Side-chain variants of a minibinder against RuvC

The target is the crossover junction endodeoxyribonuclease RuvC from Nocardiaceae.

Target sequence: MRTVLGIDPGARATGLCVLSGNQIVAHQTITSEGEIFPAERRYVLAVLEAGALLLQIHDVDLVAVETITRPSWHMKGRAAVDPTALLATAEVLGAVLGVDWPVNVTQIRPNRNGSQPLGTYPGELVSAGERRKAGWEARIGGGQLRHARSAYDVARLATKLARRTALTEGNS

Starting minibinder sequence: MTNYEEILELLKEFLSTGVAEPENVKRLTELYNVEELDPNDLRDRGIKKMLAQVLVVYERQRDRDGDDDRGRRRR

This is the structural model for those sequences.
């Protein structure tokens, strides 16, 4: 059974989610209180401290972190993303990758993490406010839990990839 | 069970429930006072930060429950 810590780094908030098999066992969102760039030391350390605690508490055996996509230079007008936010996210990602985690670390490409219909997430990741809206199951959620949903998706994908890799290595 | 391991178990319970049970807060405080956590160790820093959060939640719970109506509960 894999226990995975999924991490969704971000400029204003970082999501963390622990999955044991397919079961969510913990989640947390760390928010930035100040300027987003350069990323504040207190914010970055809070992310790392939270990750380290969750890893110890839940006997995590794999860390999975969402990477950022290399910017495309040939698509003018594509810069809807604030470059400052992207740089701050990269600082958090770099800090996560730079920790000497006692378990393997895998990098997960962005794949619309956190952007699935709310009905697809465990109940722990959907707020009472979100559930009160008509047709909530089909909605794309926001608010404080969206970062945890993203980290959940990162952890789920890492679990699937780890199973796939183990099967391939066993066949070799 | 070591004191360190007991701290982790109590913090795990807090993360699971979101509730700072008074007995658990008391025990965490006792364990923290005798356990020498390293301020330069990332793991120990994570523990200290969560302990601080436990205390914040504990104070908030007391404020919610602890209006000045001491006679409301016949104990």
């Amino acid at each position: 059974m894999r226990t995975v810590l999924g991490i969704d780094p971000g400029a204003r908030a970082t999501g963390l989610c622990v999955l044991s098999g397919n079961q969510i066992v913990a989640h947390q969102t760390i928010t930035s209180e100040g300027e987003i760039f350069p990323a504040e030391r207190r914010y970055v350390l809070a992310v790392l401290e939270a990750g380290a605690l969750l890893l110890q508490i839940h006997d995590v055996d794999l860390v999975a972190v969402e990477t950022i996509t290399r910017p495309s230079w040939h698509m003018k007008g594509r810069a809807a993303v604030d470059p400052t936010a992207l740089l701050a996210t990269a600082e958090v990602l770099g800090a996560v990758l730079g920790v000497d985690w006692p378990v393997n670390v895998t990098q997960i490409r962005p794949n619309r993490n956190g952007s699935q219909p709310l009905g697809t997430y465990p109940g722990e990741l959907v707020s009472a406010g979100e559930r009160r809206k008509a047709g909530w199951e089909a909605r794309i959620g926001g608010g404080q839990l969206r970062h945890a949903r993203s980290a959940y998706d990162v952890a789920r994908l890492a679990t699937k990839l780890a199973r796939r890799t183990a099967l391939t290595e066993g066949n070799s | 069970m070591t004191n360190y391991e007991e701290i982790l178990e109590l913090l795990k319970e807090f993360l699971s429930t979101g509730v700072a049970e008074p007995e658990n807060v008391k025990r965490l405080t006792e364990l923290y006072n005798v356990e020498e956590l390293d301020p330069n160790d990332l793991r120990d820093r994570g523990i200290k930060k969560m302990l601080a959060q436990v205390l914040v939640v504990y104070e908030r719970q007391r404020d919610r429950d602890g209006d000045d109506d001491r006679g409301r509960r016949r104990r």

All structures and binding outcomes here are model predictions, and experiments might show something different.

The first step, L42M/R43E/R45E in helix 3, is predicted to bind the target more loosely than the starting design, which remains the incumbent. There, binder Leu42 rests among target Leu48, Glu49, Ala52 and Val99, binder Arg43 lies against target Gln56, and binder Arg45 forms a salt bridge with target Glu49. The variant cannot be placed reliably, but its new glutamates plausibly turn attraction to that acid into repulsion.

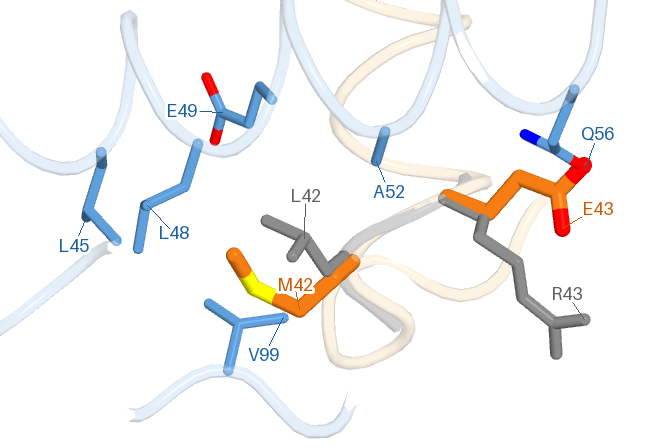
L42M/R43E overlaid on the incumbent's pose near target Leu48, Glu49 and Gln56, with old side chains gray, new ones orange and target residues blue. Here and below, any dashes link polar atoms that lie close in one sampled model; the description keeps to bonds found in a majority of the models.

With L8F/L42D, the modelled interface is likely worse than the incumbent's. Leu8, in the binder's helix 1, ordinarily touches target Gln56. No dependable pose emerges, though aspartate seems a poor substitute for binder Leu42, bringing negative charge into a mostly hydrophobic patch beside target Glu49.

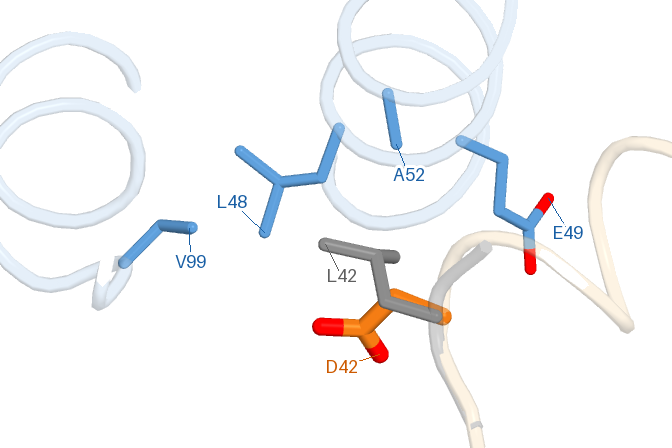
L42D overlaid on the incumbent's pose, with target Leu48, Glu49, Ala52 and Val99.

In silico, Y4H/L8E/L11Y should lower affinity. These helix 1 swaps replace Tyr4, which hydrogen-bonds to target Gln56, along with Leu8 and Leu11, the latter grazing target Leu53 and Ile57. A more polar face may suit those hydrophobic residues badly, but the variant's placement is too uncertain to tell.

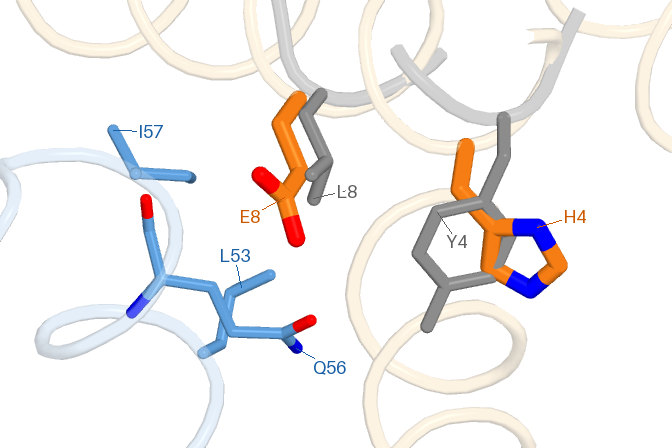
Y4H/L8E overlaid on the incumbent's pose, with target Leu53, Gln56 and Ile57.

Prediction places L15S far above the incumbent, which it replaces. Leu15 in helix 1 only brushes target Leu53, Leu54 and Ile57, whereas serine hydrogen-bonds to target His58. The small polar side chain probably lets the helix settle differently. Binder Leu8 gains target Ile57, and binder Arg43 gains target Leu53 and a hydrogen bond to Gln56. Meanwhile binder Tyr4, Lys12 and Leu42 lose their respective contacts with target Gln56, His58 and Glu49.

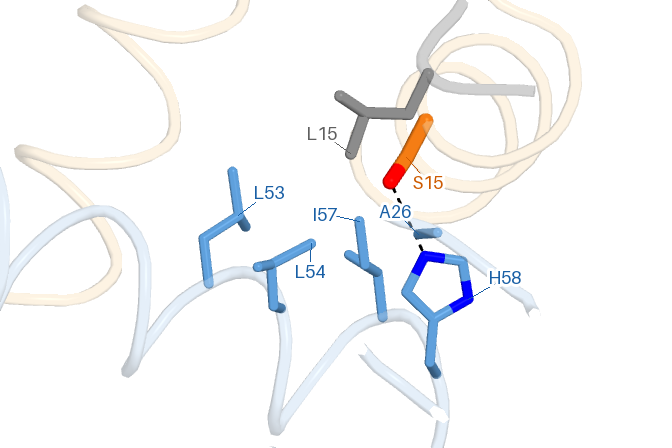
L15S with target Leu53, Leu54, Ile57 and His58.

If K49R/L51Y is made, the incumbent is expected to be outperformed, and both helix 3 swaps are carried forward. Binder Lys49, by now salt-bridged to target Glu49, gives way to an arginine resting on target Ala46. Binder position 51 has no lasting target contact before or after, and binder Arg43 loses target Leu53. These contacts do not readily explain the gain.

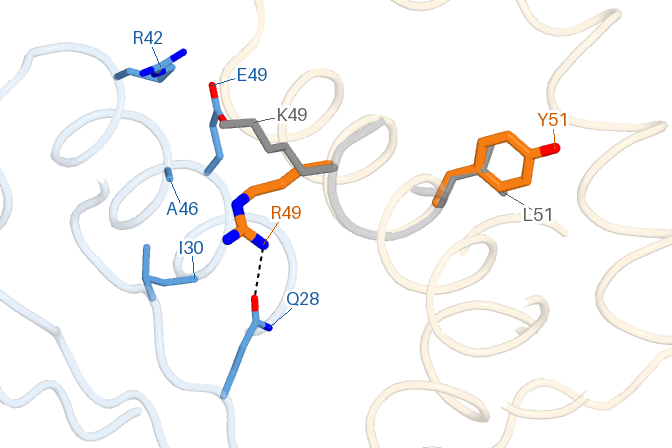
K49R/L51Y with target Gln28, Arg42, Ala46 and Glu49.

The R43Q/M50L variant is predicted to bind more loosely than the incumbent. Glutamine keeps the arginine's packing and hydrogen bond with target Gln56. Binder Met50, however, spans target Leu53 and Ile57, while leucine reaches only Leu53, and binder Ser16 loses its hydrogen bond to the backbone of target Val25. Either loss could contribute.

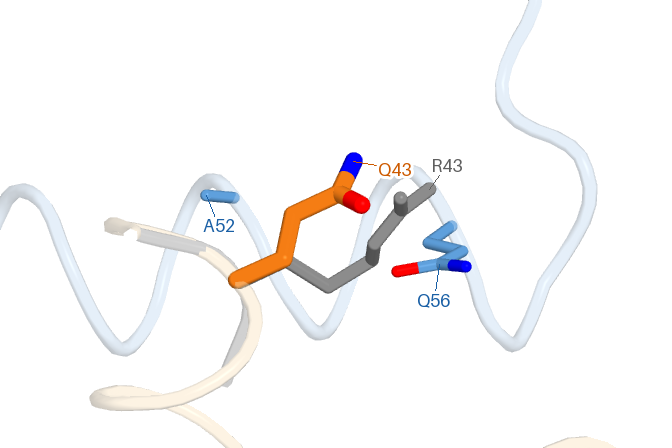
R43Q with target Ala52 and Gln56.

For N24T/V34S/R43V, the computed interface is likely better, and this variant becomes the incumbent. Binder Val43 gives up the hydrogen bond to target Gln56 but sits against both that residue and Ala52, a surface that may favor a compact hydrophobic group. The two helix 2 positions make no persistent target contact, although an indirect contribution cannot be excluded.

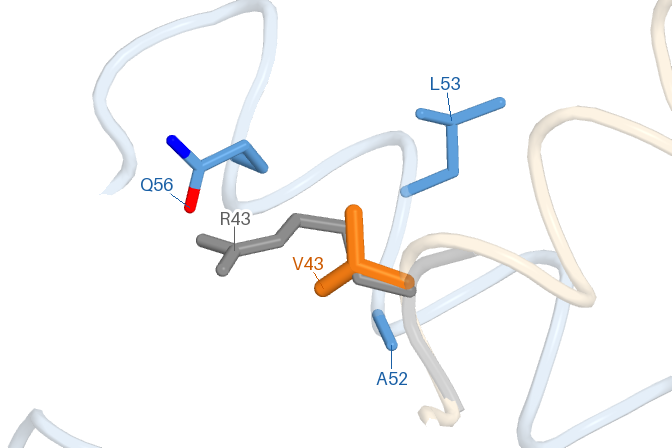
R43V with target Ala52, Leu53 and Gln56.

In silico, L11S/G46N should lower affinity sharply. Binder Leu11 lightly touches target Leu53 and Ile57, and binder Gly46 just meets target Glu49 and Leu53. Without a trustworthy pose the explanation is tentative: serine may remove hydrophobic cover, and asparagine may crowd the close approach of helix 3.

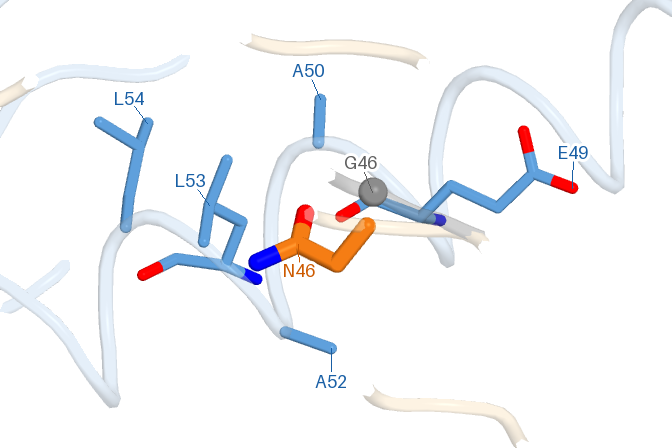
G46N overlaid on the incumbent's pose, with target Glu49, Ala50 and Leu53.

Prediction puts R45F below the incumbent. Phenylalanine still lies against target Glu49 but cannot form the salt bridge, and binder Leu42 loses the contact it had regained with that glutamate. This lone swap suggests that the arginine's charge matters beyond its bulk.

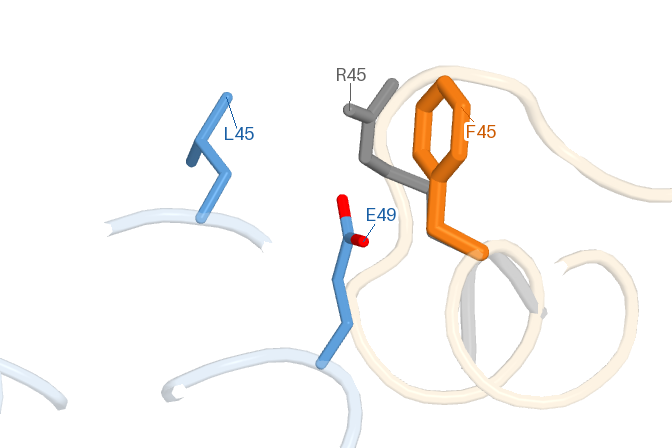
R45F with target Leu45 and Glu49.

If L8V/L11F/S15I is made, the incumbent is expected to remain much the better binder. Binder Val8 retains target Ile57, and binder Phe11 packs more fully against target Leu53 and Ile57. Yet binder Ile15 merely skims the surface, and the hydrogen bonds to target His58 and the Val25 backbone both vanish. This fits the earlier preference for serine over leucine, although the swaps are not separated.

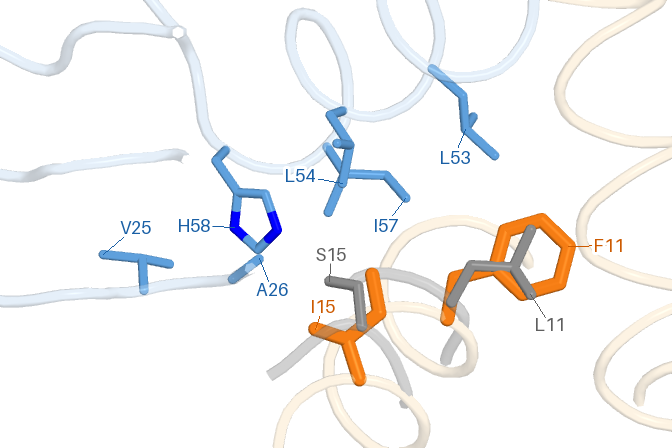
L11F/S15I with target Val25, Leu53, Ile57 and His58.

The L8M/M50I/Q53R variant is predicted to hold the target more loosely. Binder Met8 extends from target Ile57 to Leu53 and Gln56, and binder Ile50 keeps target Leu53. In helix 3, however, Gln53 hydrogen-bonds to target Gln28, whereas arginine finds no stable partner. That loss may outweigh the added packing.

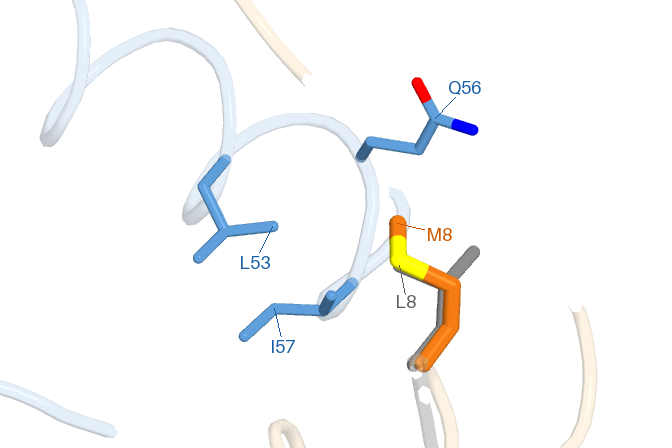
L8M with target Leu53, Gln56 and Ile57.

With L8V/R45M, the modelled interface is likely poorer than the incumbent's. Valine preserves contact with target Ile57 and methionine with target Glu49, but the salt bridge disappears. As with phenylalanine at binder position 45, the missing charge is a plausible cause.

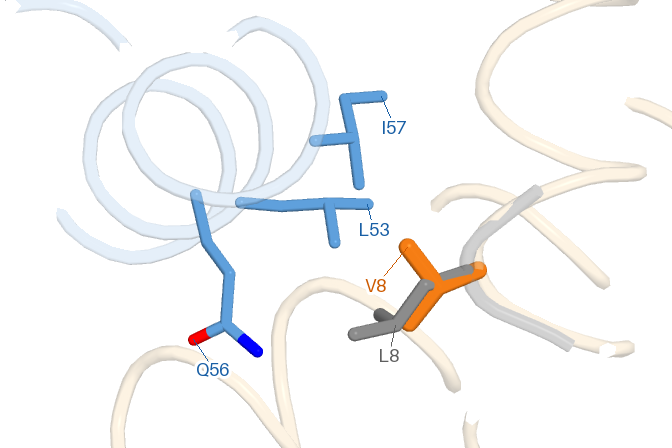
L8V with target Leu53, Gln56 and Ile57.

In silico, L8Y should leave affinity about the same, so the incumbent stays. Tyrosine touches target Gln56 as well as Ile57, and binder Lys12 regains target His58. The position evidently accommodates a ring without profiting from the extra contact.

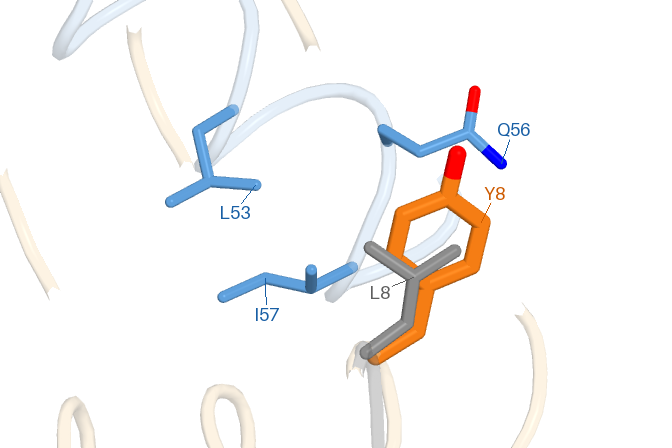
L8Y with target Leu53, Gln56 and Ile57.

Prediction ranks L11I/R49K far below the incumbent. Binder Ile11 grazes the same residues as leucine, while binder Lys49 trades packing on target Ala46 for a salt bridge with target Glu49. Binder Leu8 picks up target Gln56, but binder Gln53 loses its hydrogen bond to target Gln28. Arginine may help maintain that bond, though the β-branched isoleucine could also disturb helix 1.

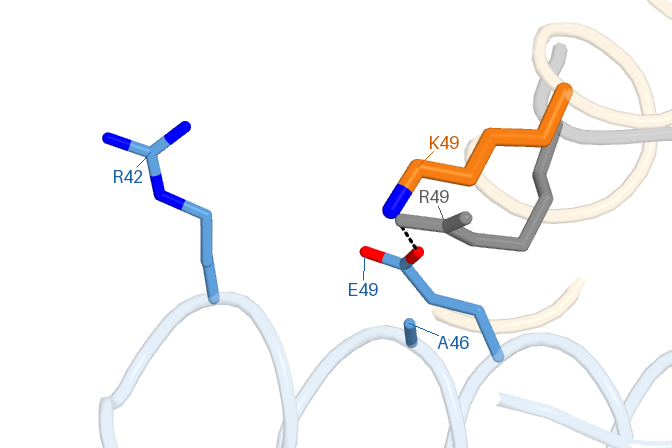
R49K with target Arg42, Ala46 and Glu49.

If V43W is made, the incumbent is expected to stay the better binder. Tryptophan keeps target Ala52 and Gln56, reaches target Val99, Trp101 and Pro102, and adds a backbone hydrogen bond with Gln56. Binder Tyr4, Leu8 and Arg49 also gain contacts. However, binder Ser16 loses its bond to target Val25, suggesting that the bulky ring shifts the binder at a cost elsewhere.

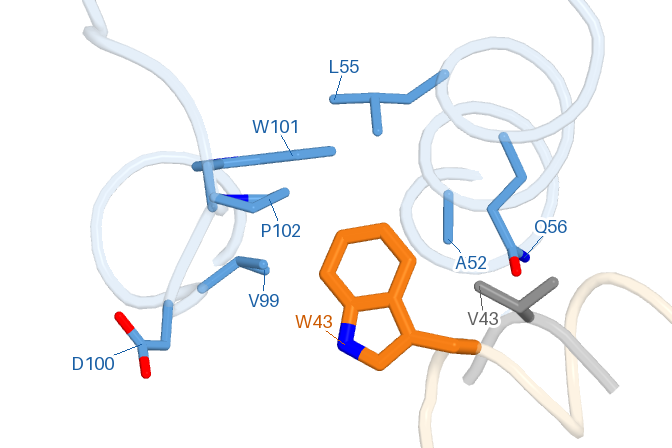
V43W with target Ala52, Gln56, Val99, Trp101 and Pro102.

The L42E/M50I/Q53R variant is predicted to bind far more loosely, and it has no reliable pose. Its decline is larger than that of the earlier step sharing M50I/Q53R, which casts suspicion on binder Glu42 without isolating it. Like aspartate, it would put an acid beside target Glu49 and the hydrophobic Leu48 and Val99.

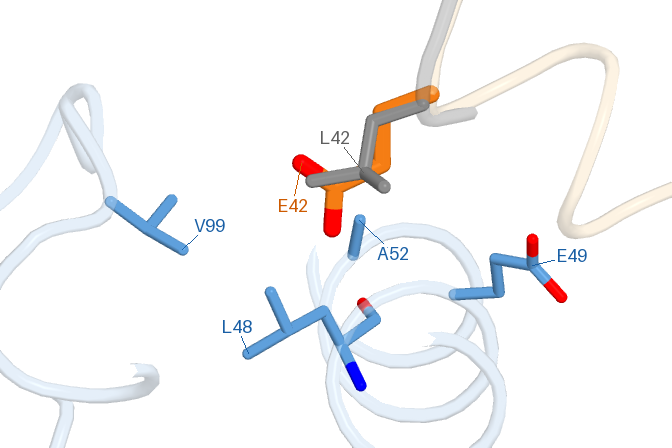
L42E overlaid on the incumbent's pose, with target Leu48, Glu49, Ala52 and Val99.

For L42Y/R45W, the computed interface is likely much worse than the incumbent's. Binder Tyr42 holds target Leu48, Glu49 and Val99 but loses Ala52, and binder Trp45 touches target Glu49 without a salt bridge. Poorer fit and lost charge may compound each other.

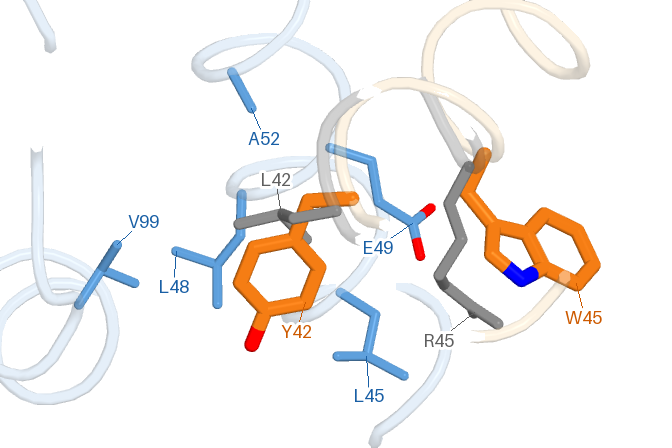
L42Y/R45W with target Leu45, Leu48, Glu49, Ala52 and Val99.

The best design overall carries L15S/N24T/V34S/R43V/K49R/L51Y. It is predicted to bind far better than the start, and its interface is modelled with confidence.

Final sequence: MTNYEEILELLKEFSSTGVAEPETVKRLTELYNSEELDPNDLVDRGIKRMYAQVLVVYERQRDRDGDDDRGRRRR

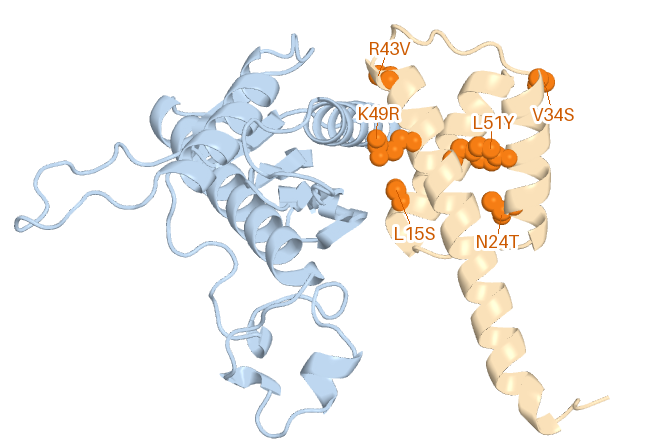
The whole final complex, with the target pale blue, the binder pale orange and side chains that differ from the start as orange spheres.

The predictions favor a binder whose helices 1 and 3 cover the target's helical surface from Ala46 to His58, with polar contacts around a hydrophobic centre. On helix 1, they favor a small hydrogen-bonding Ser15 for target His58, Ser16 for the backbone of target Val25, and Lys12 with leucine or tyrosine at position 8 against target Ile57. On helix 3, they favor aliphatic Leu42 and compact Val43 around target Ala52, positively charged Arg45 for target Glu49, Arg49 over target Ala46, flexible Met50 on target Leu53, and the amide of Gln53 for target Gln28.

Single swaps argue against leucine at binder position 15, tryptophan at 43 and phenylalanine at 45. Combined swaps suggest, less directly, avoiding acids or a large ring at 42, other uncharged residues at 45, and replacement of binder Leu11, Gly46 or Gln53. Across the series, added packing is not predicted to compensate for losing the hydrogen bonds to target His58, Val25 or Gln28.